Engineer: The target is a VOC domain-containing protein from Actinomycetes, possibly just one domain of it, and the binder is a nanobody.

Target sequence: MGLGFQADPEERTGAPLVAIRTDDLEAARAAVEAAGGAITVEAFDFPGGRRFHFREPGGCELAVWQPAD

Starting nanobody: QVQLVESGGGLVQAGGSLRLSCTASGRTFNLYDMAWFRQAPGKEREFLATVDWSDGTTYYMDSVKGRFTISRDKGKNTVYLQMDSLKPEDTAVYYCTALLRGDVLIEYWGQGTQVTVSS

In silico complex, binder last:
Amino acid sequence: MGLGFQADPEERTGAPLVAIRTDDLEAARAAVEAAGGAITVEAFDFPGGRRFHFREPGGCELAVWQPAD
Amino acid sequence: QVQLVESGGGLVQAGGSLRLSCTASGRTFNLYDMAWFRQAPGKEREFLATVDWSDGTTYYMDSVKGRFTISRDKGKNTVYLQMDSLKPEDTAVYYCTALLRGDVLIEYWGQGTQVTVSS
């Protein structure tokens, strides 16, 4: 069960978004695009490090994060 | 296992201000940060700001620094987004998120609240 978007009615209290850890966020971004994923949120800083969000070809939304040192 | 309820959206004139609130409930003991995103019609979601839940450290996208302020009240499990100097370009659905840290990072999303800035 990925992150699905259903039309109304209640809207989408969607499934939680899972984040995949990487040691190299730029390489991960390139790999996602090469595999047919689409970036849905560009990389940003957060307390845990940096992350971006993407949608895989099957429609699920996921995140990739790189821990802060 | 975390539910998020946003409030405070609405219609406002350009130059005005709004304060959004979002309250987290459920299994929140692993709460790592809370954040705000938005999505304008026809555009991808945009990260705006996040706040570390334990120490209150904040992170902002450059596009909103100086106009938007994120803050939190741990006692109420609530995050706020104070939005000042609003522009029509800020019109969007605003989403609250909560990031939990366990074996993996998991992010929960609220249903969103509409903000419309008229000229």

Where does the nanobody sit?

Analyst: It covers several target strands, including L17 to A19, R51, H53 and W65, along with P16 and the loop from F44 to G48. The binder's CDR1 and CDR2 meet that loop, CDR3 pairs with the L17 to A19 strand, and framework residues lie alongside. Numbering is sequential along each chain, with no antibody scheme. All structures and rankings here come from computed predictions, not measurements.

Engineer: With the starting nanobody as the parent sequence, how does D33->Y + Y59->F + L99->E do?

Analyst: It ranks much lower, with no reliable pose. In the parent, binder D33 in CDR1 touches target P47, Y59 in CDR2 lies against target D45, F46 and P47, and L99 in CDR3 meets target F46 and R51. A charge beside F46 may be costly, but the three effects can't be separated.

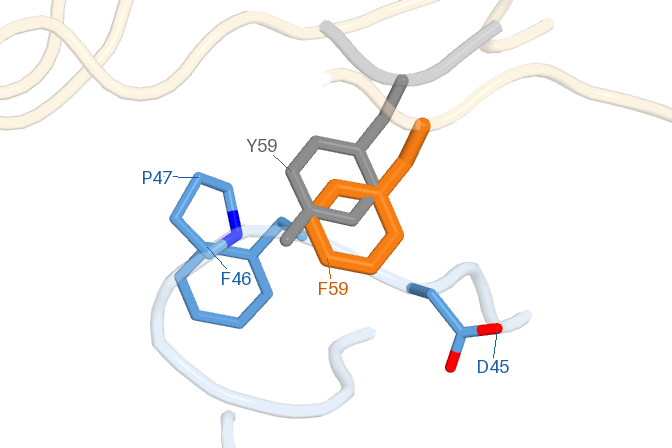
Y59->F near target D45, F46 and P47, with the old side chain gray, the new one orange and target residues blue. Throughout, dashed lines are the polar contacts of just the one model drawn; the text counts only contacts that most of the models share.

Engineer: What about D33->H + Y59->M + I106->N?

Analyst: This also ranks far lower and has no dependable placement. Binder I106 in CDR3 normally rests on target P16, and polar asparagine may suit that nonpolar ring poorly. Both other substitutions alter contacts with P47, so the cause stays open.

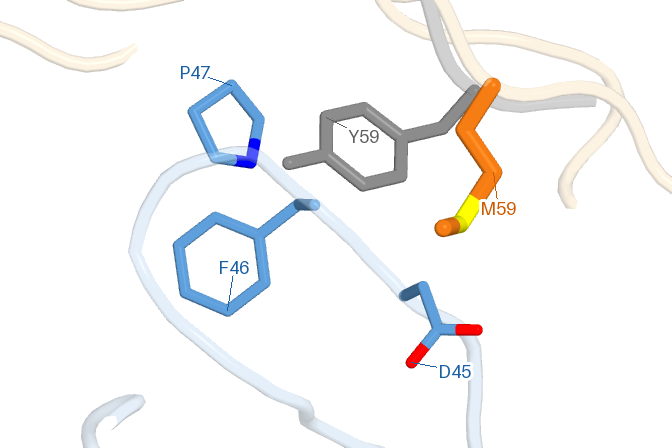
Y59->M laid onto the parent's pose, beside target D45, F46 and P47.

Engineer: And Y32->F + L99->F?

Analyst: The mutant ranks lower. In CDR1, binder F32 keeps the tyrosine's contacts with target P47 and G48 and adds F46. Binder F99 still meets target F46 and R51 and also reaches A19. The added contacts don't explain the drop.

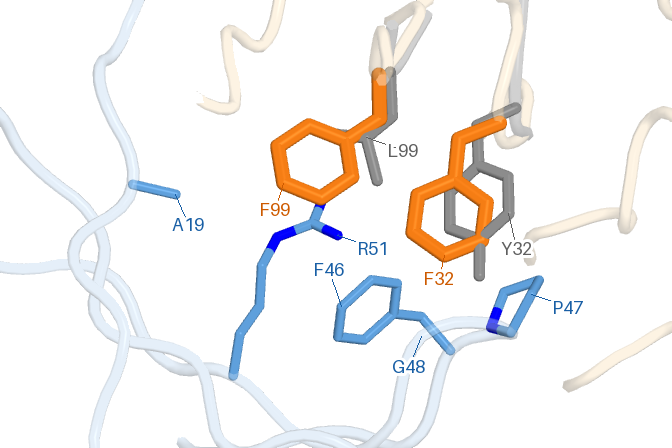
Y32->F and L99->F among target A19, F46, P47, G48 and R51.

Engineer: How does D33->T + Y108->R compare?

Analyst: It ranks far below the parent, without a trustworthy pose. Threonine removes the binder's negative charge next to target P47, while arginine puts a positive one where Y108 in CDR3 lies on target P16. Either could be responsible.

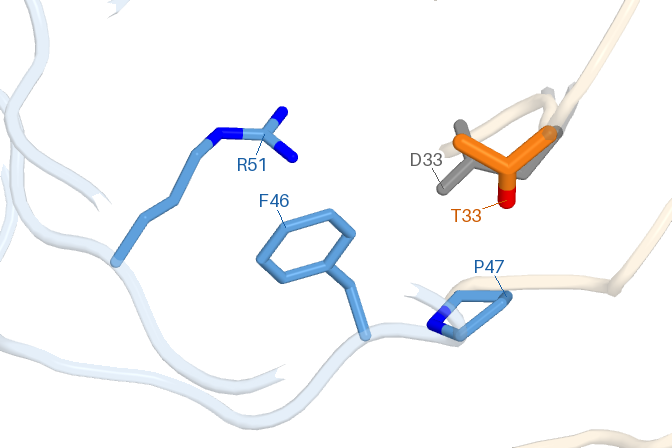
D33->T superimposed on the parent's pose, with target F46, P47 and R51.

Engineer: What happens with Y59->G + L105->A + Y108->A?

Analyst: That ranks much lower. Binder G59 lets go of the target loop, and A108 only grazes target P16. In CDR3, A105 keeps its backbone hydrogen bond to target A19 and nestles against it, but loses the leucine's contacts with F46 and W65. New contacts appear, including a salt bridge from binder D33 to target R51, yet apparently can't replace the lost nonpolar surface.

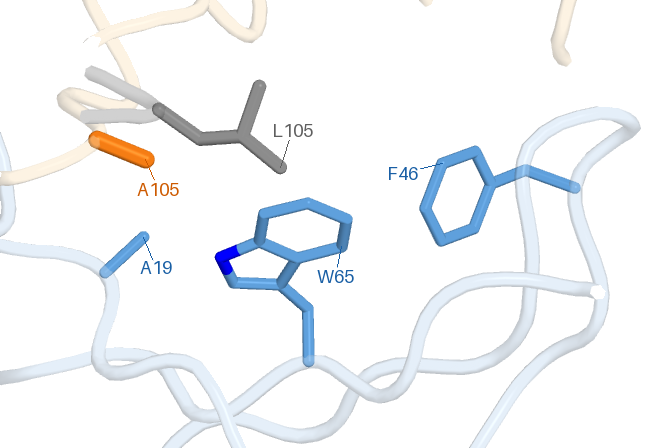
L105->A with target A19, F46 and W65.

Engineer: Where does Y59->N + L99->E + Y108->F land?

Analyst: It ranks far lower, and the placement is uncertain. Binder F108 retains a ring that could cover target P16, but N59 and E99 put polar groups where the parent lies against target F46. L99->E has now appeared in two such mutants, which makes it suspect without isolating it.

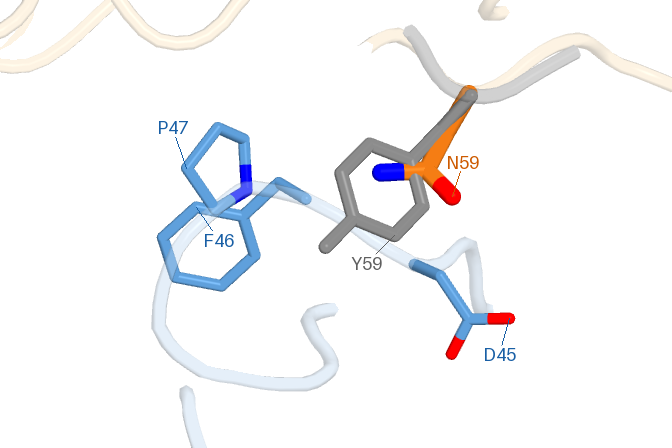
Y59->N next to target D45, F46 and P47.

Engineer: How about D33->Q + T50->H + L105->W?

Analyst: The ranking is much lower, with no credible pose. Binder T50 in CDR2 and L105 both touch target F46 in the parent, and D33 touches neighbouring P47. All three side chains grow, so crowding is plausible.

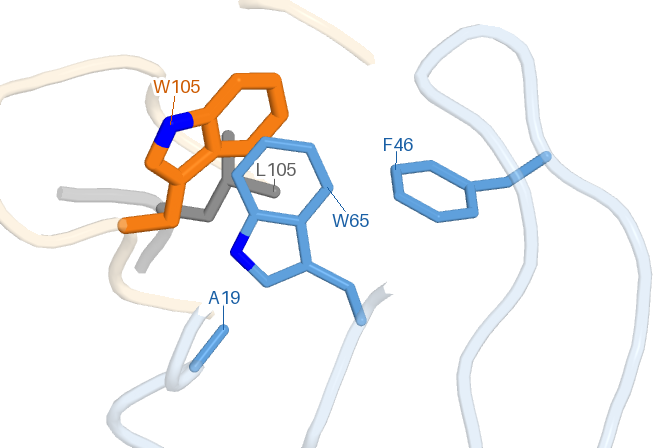
L105->W near target A19, F46 and W65.

Engineer: And D33->N + T50->P?

Analyst: This ranks far lower too, with no settled pose. Asparagine keeps the aspartate's shape beside target P47 but drops its charge. Proline at binder position 50 removes a backbone hydrogen bond donor and could distort the strand facing target F46.

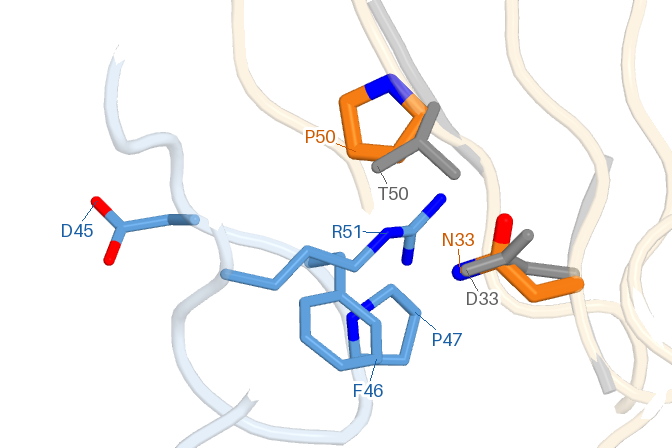
D33->N and T50->P overlaid on the parent's pose, with target D45, F46, P47 and R51.

Engineer: What does T50->M + I106->L give?

Analyst: It ranks much lower. Binder M50 touches target P47 as well as F46, and L106 extends from target P16 to V18. Binder E107 gains a hydrogen bond to target H53, while framework E44 loses target T40. These mostly added contacts don't account for so large a fall.

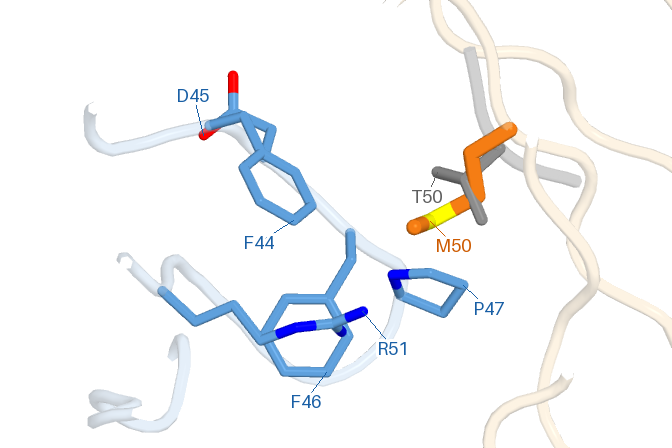
T50->M beside target F44, D45, F46, P47 and R51.

Engineer: How does Y32->L + E107->F fare?

Analyst: It ranks far lower and yields no reliable pose. Leucine replaces the binder ring lying on target P47 and G48. In CDR3, E107 has a backbone hydrogen bond with target L17 and a salt bridge to R51. Phenylalanine can't make that salt bridge, which is a likely cost, though untested alone.

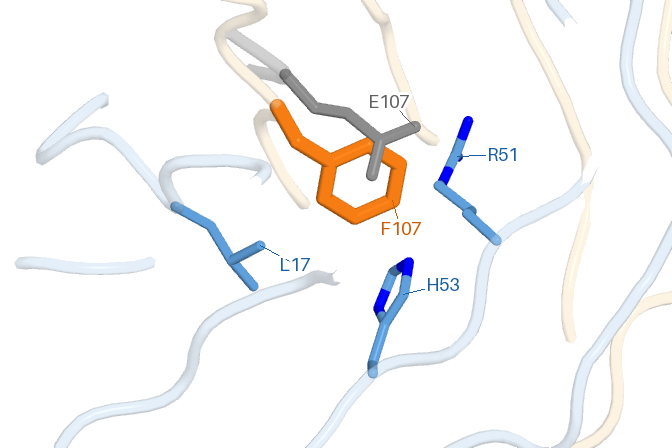
E107->F with target L17, R51 and H53.

Engineer: What about Y59->L + I106->L?

Analyst: This mutant ranks higher and becomes the parent sequence. Binder L59 keeps target D45 and F46 but gives up P47. L106 again spans target P16 and V18, and binder E107 again bonds to H53. Leucine's different branching may fit that nonpolar patch better. Since both mutants share I106->L, the earlier fall now points toward T50->M.

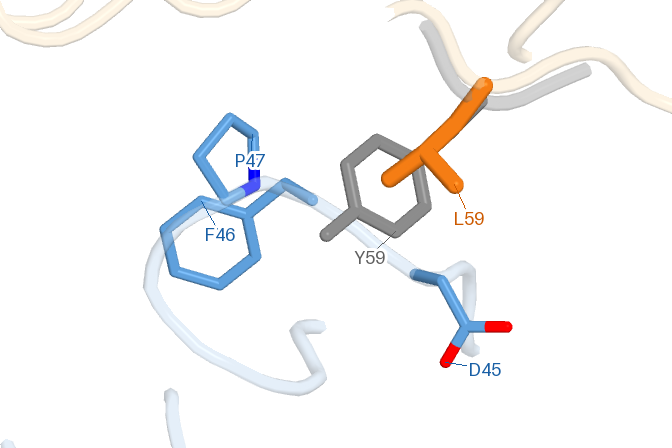
Y59->L against target D45, F46 and P47.

Engineer: From that parent, how does Y32->I + L99->Y + Y108->F do?

Analyst: It ranks much lower, with no convincing placement. In this parent, binder Y32 touches target G48, L99 meets F46 and R51, and Y108 covers G14 and P16. Both mutants with a ring at position 99 rank lower, hinting at limited room, although both also change position 32.

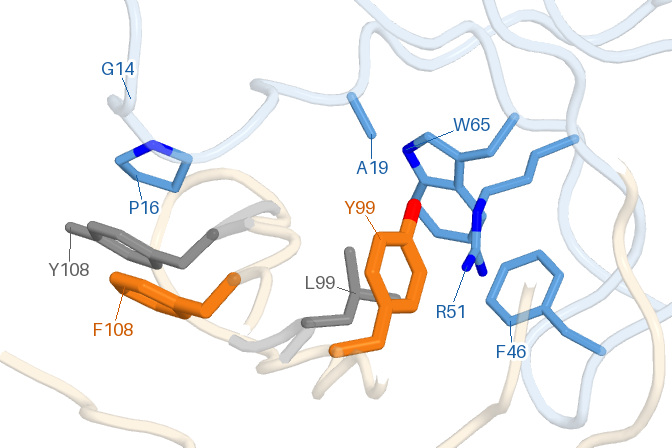
L99->Y and Y108->F among target G14, P16, A19, F46, R51 and W65.

Engineer: And E107->A + Y108->N?

Analyst: It ranks far below the parent, and the pose shifts. Neither new residue keeps a stable target contact, so the binder loses its links there to target L17, R51, H53, G14 and P16. Framework F37 also leaves target H53, and framework R45 loses its salt bridge to target E61. This end of CDR3 probably helps hold the whole nanobody in place.

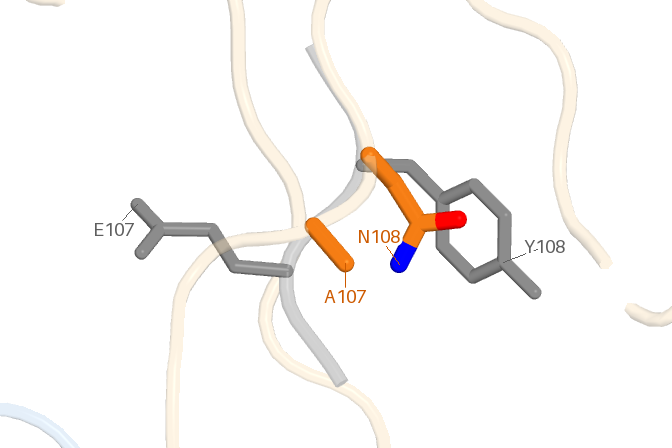
E107->A and Y108->N with the parent laid onto the new pose, where no target residue is near enough to draw.

Engineer: How does Y32->S + L59->D compare?

Analyst: This one ranks lower. Binder S32 no longer reaches target G48, and D59 trades the leucine's packing for a negative charge near target D45, probably a repulsion. Binder L105 picks up target A19, but L99 loses R51, and both E107 and W109 lose H53.

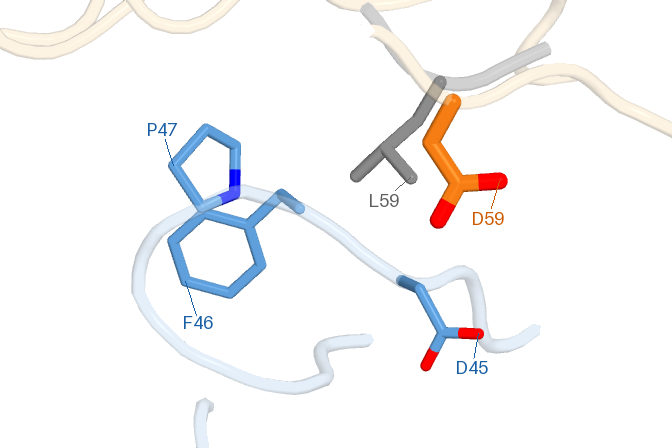
L59->D near target D45, F46 and P47.

Engineer: What happens with L105->Y + Y108->P?

Analyst: It ranks much lower and lacks a dependable pose. Tyrosine may be too bulky where binder L105 meets target F46 and W65. Proline removes the aromatic cover over target G14 and P16, and could bend the backbone beside binder E107.

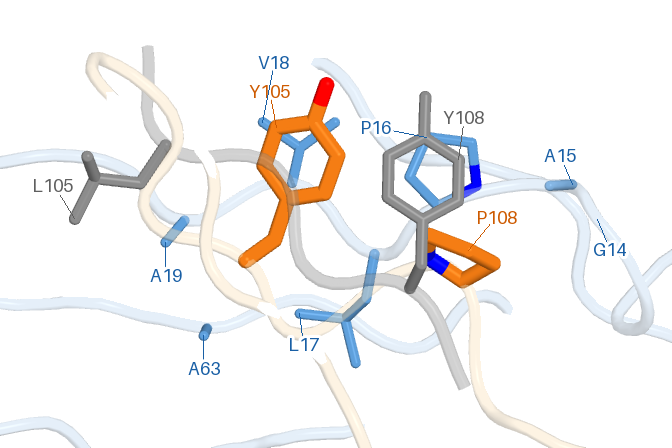
L105->Y and Y108->P placed on the parent's pose, with target G14 through A19 and A63.

Engineer: And F29->D + Y32->L + L59->Y?

Analyst: It ranks higher, so all three are carried forward. Binder L32 lies on target F46 and P47 instead of G48, and the restored Y59 regains P47 alongside D45 and F46. Position 29 in CDR1 has no lasting target contact before or after. Binder L99 loses target R51, and E107 and W109 lose H53, so those contacts look dispensable. Closer packing around the loop may explain the gain, but no substitution is isolated. Y32->L is evidently tolerated here, which strengthens the earlier suspicion of E107->F.

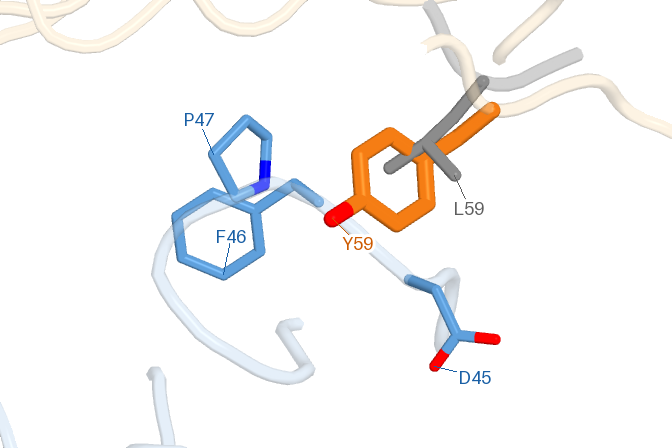
L59->Y alongside target D45, F46 and P47.

Engineer: Which design is best overall?

Analyst: That last mutant, with F29->D + Y32->L + I106->L relative to the start. It ranks far higher than the starting nanobody, and its interface is predicted with confidence.

Final nanobody: QVQLVESGGGLVQAGGSLRLSCTASGRTDNLLDMAWFRQAPGKEREFLATVDWSDGTTYYMDSVKGRFTISRDKGKNTVYLQMDSLKPEDTAVYYCTALLRGDVLLEYWGQGTQVTVSS

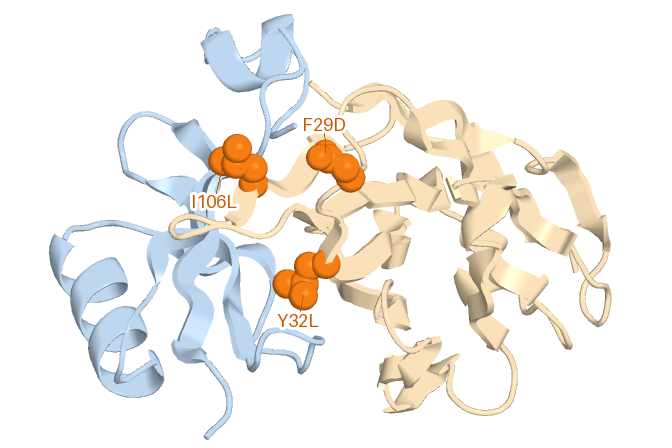
The whole final complex, with the target pale blue, the binder pale orange and side chains that differ from the start as orange spheres.

Engineer: So what does this target want from a binder?

Analyst: The predictions favor nonpolar packing around target F46 and P47, from leucines at binder positions 32, 99 and 105 and tyrosine or leucine at 59. They favor keeping the compact D33, T50 and D52 beside that loop, and framework F37 and F47 against target F44.

Along the target strand, they favor backbone pairing of binder L105 with target A19 and binder E107 with target L17. Binder L106 covers target P16 and V18, Y108 rests on P16, and the acidic side chain of E107 pairs with target R51.

They disfavor an acid facing target D45, a charge or ring at binder position 99, shrinking or enlarging L105, and replacing D33, T50, E107 or Y108. Extra contacts alone don't ensure a higher rank. Every mutant combines substitutions, so these preferences for individual positions remain inferences.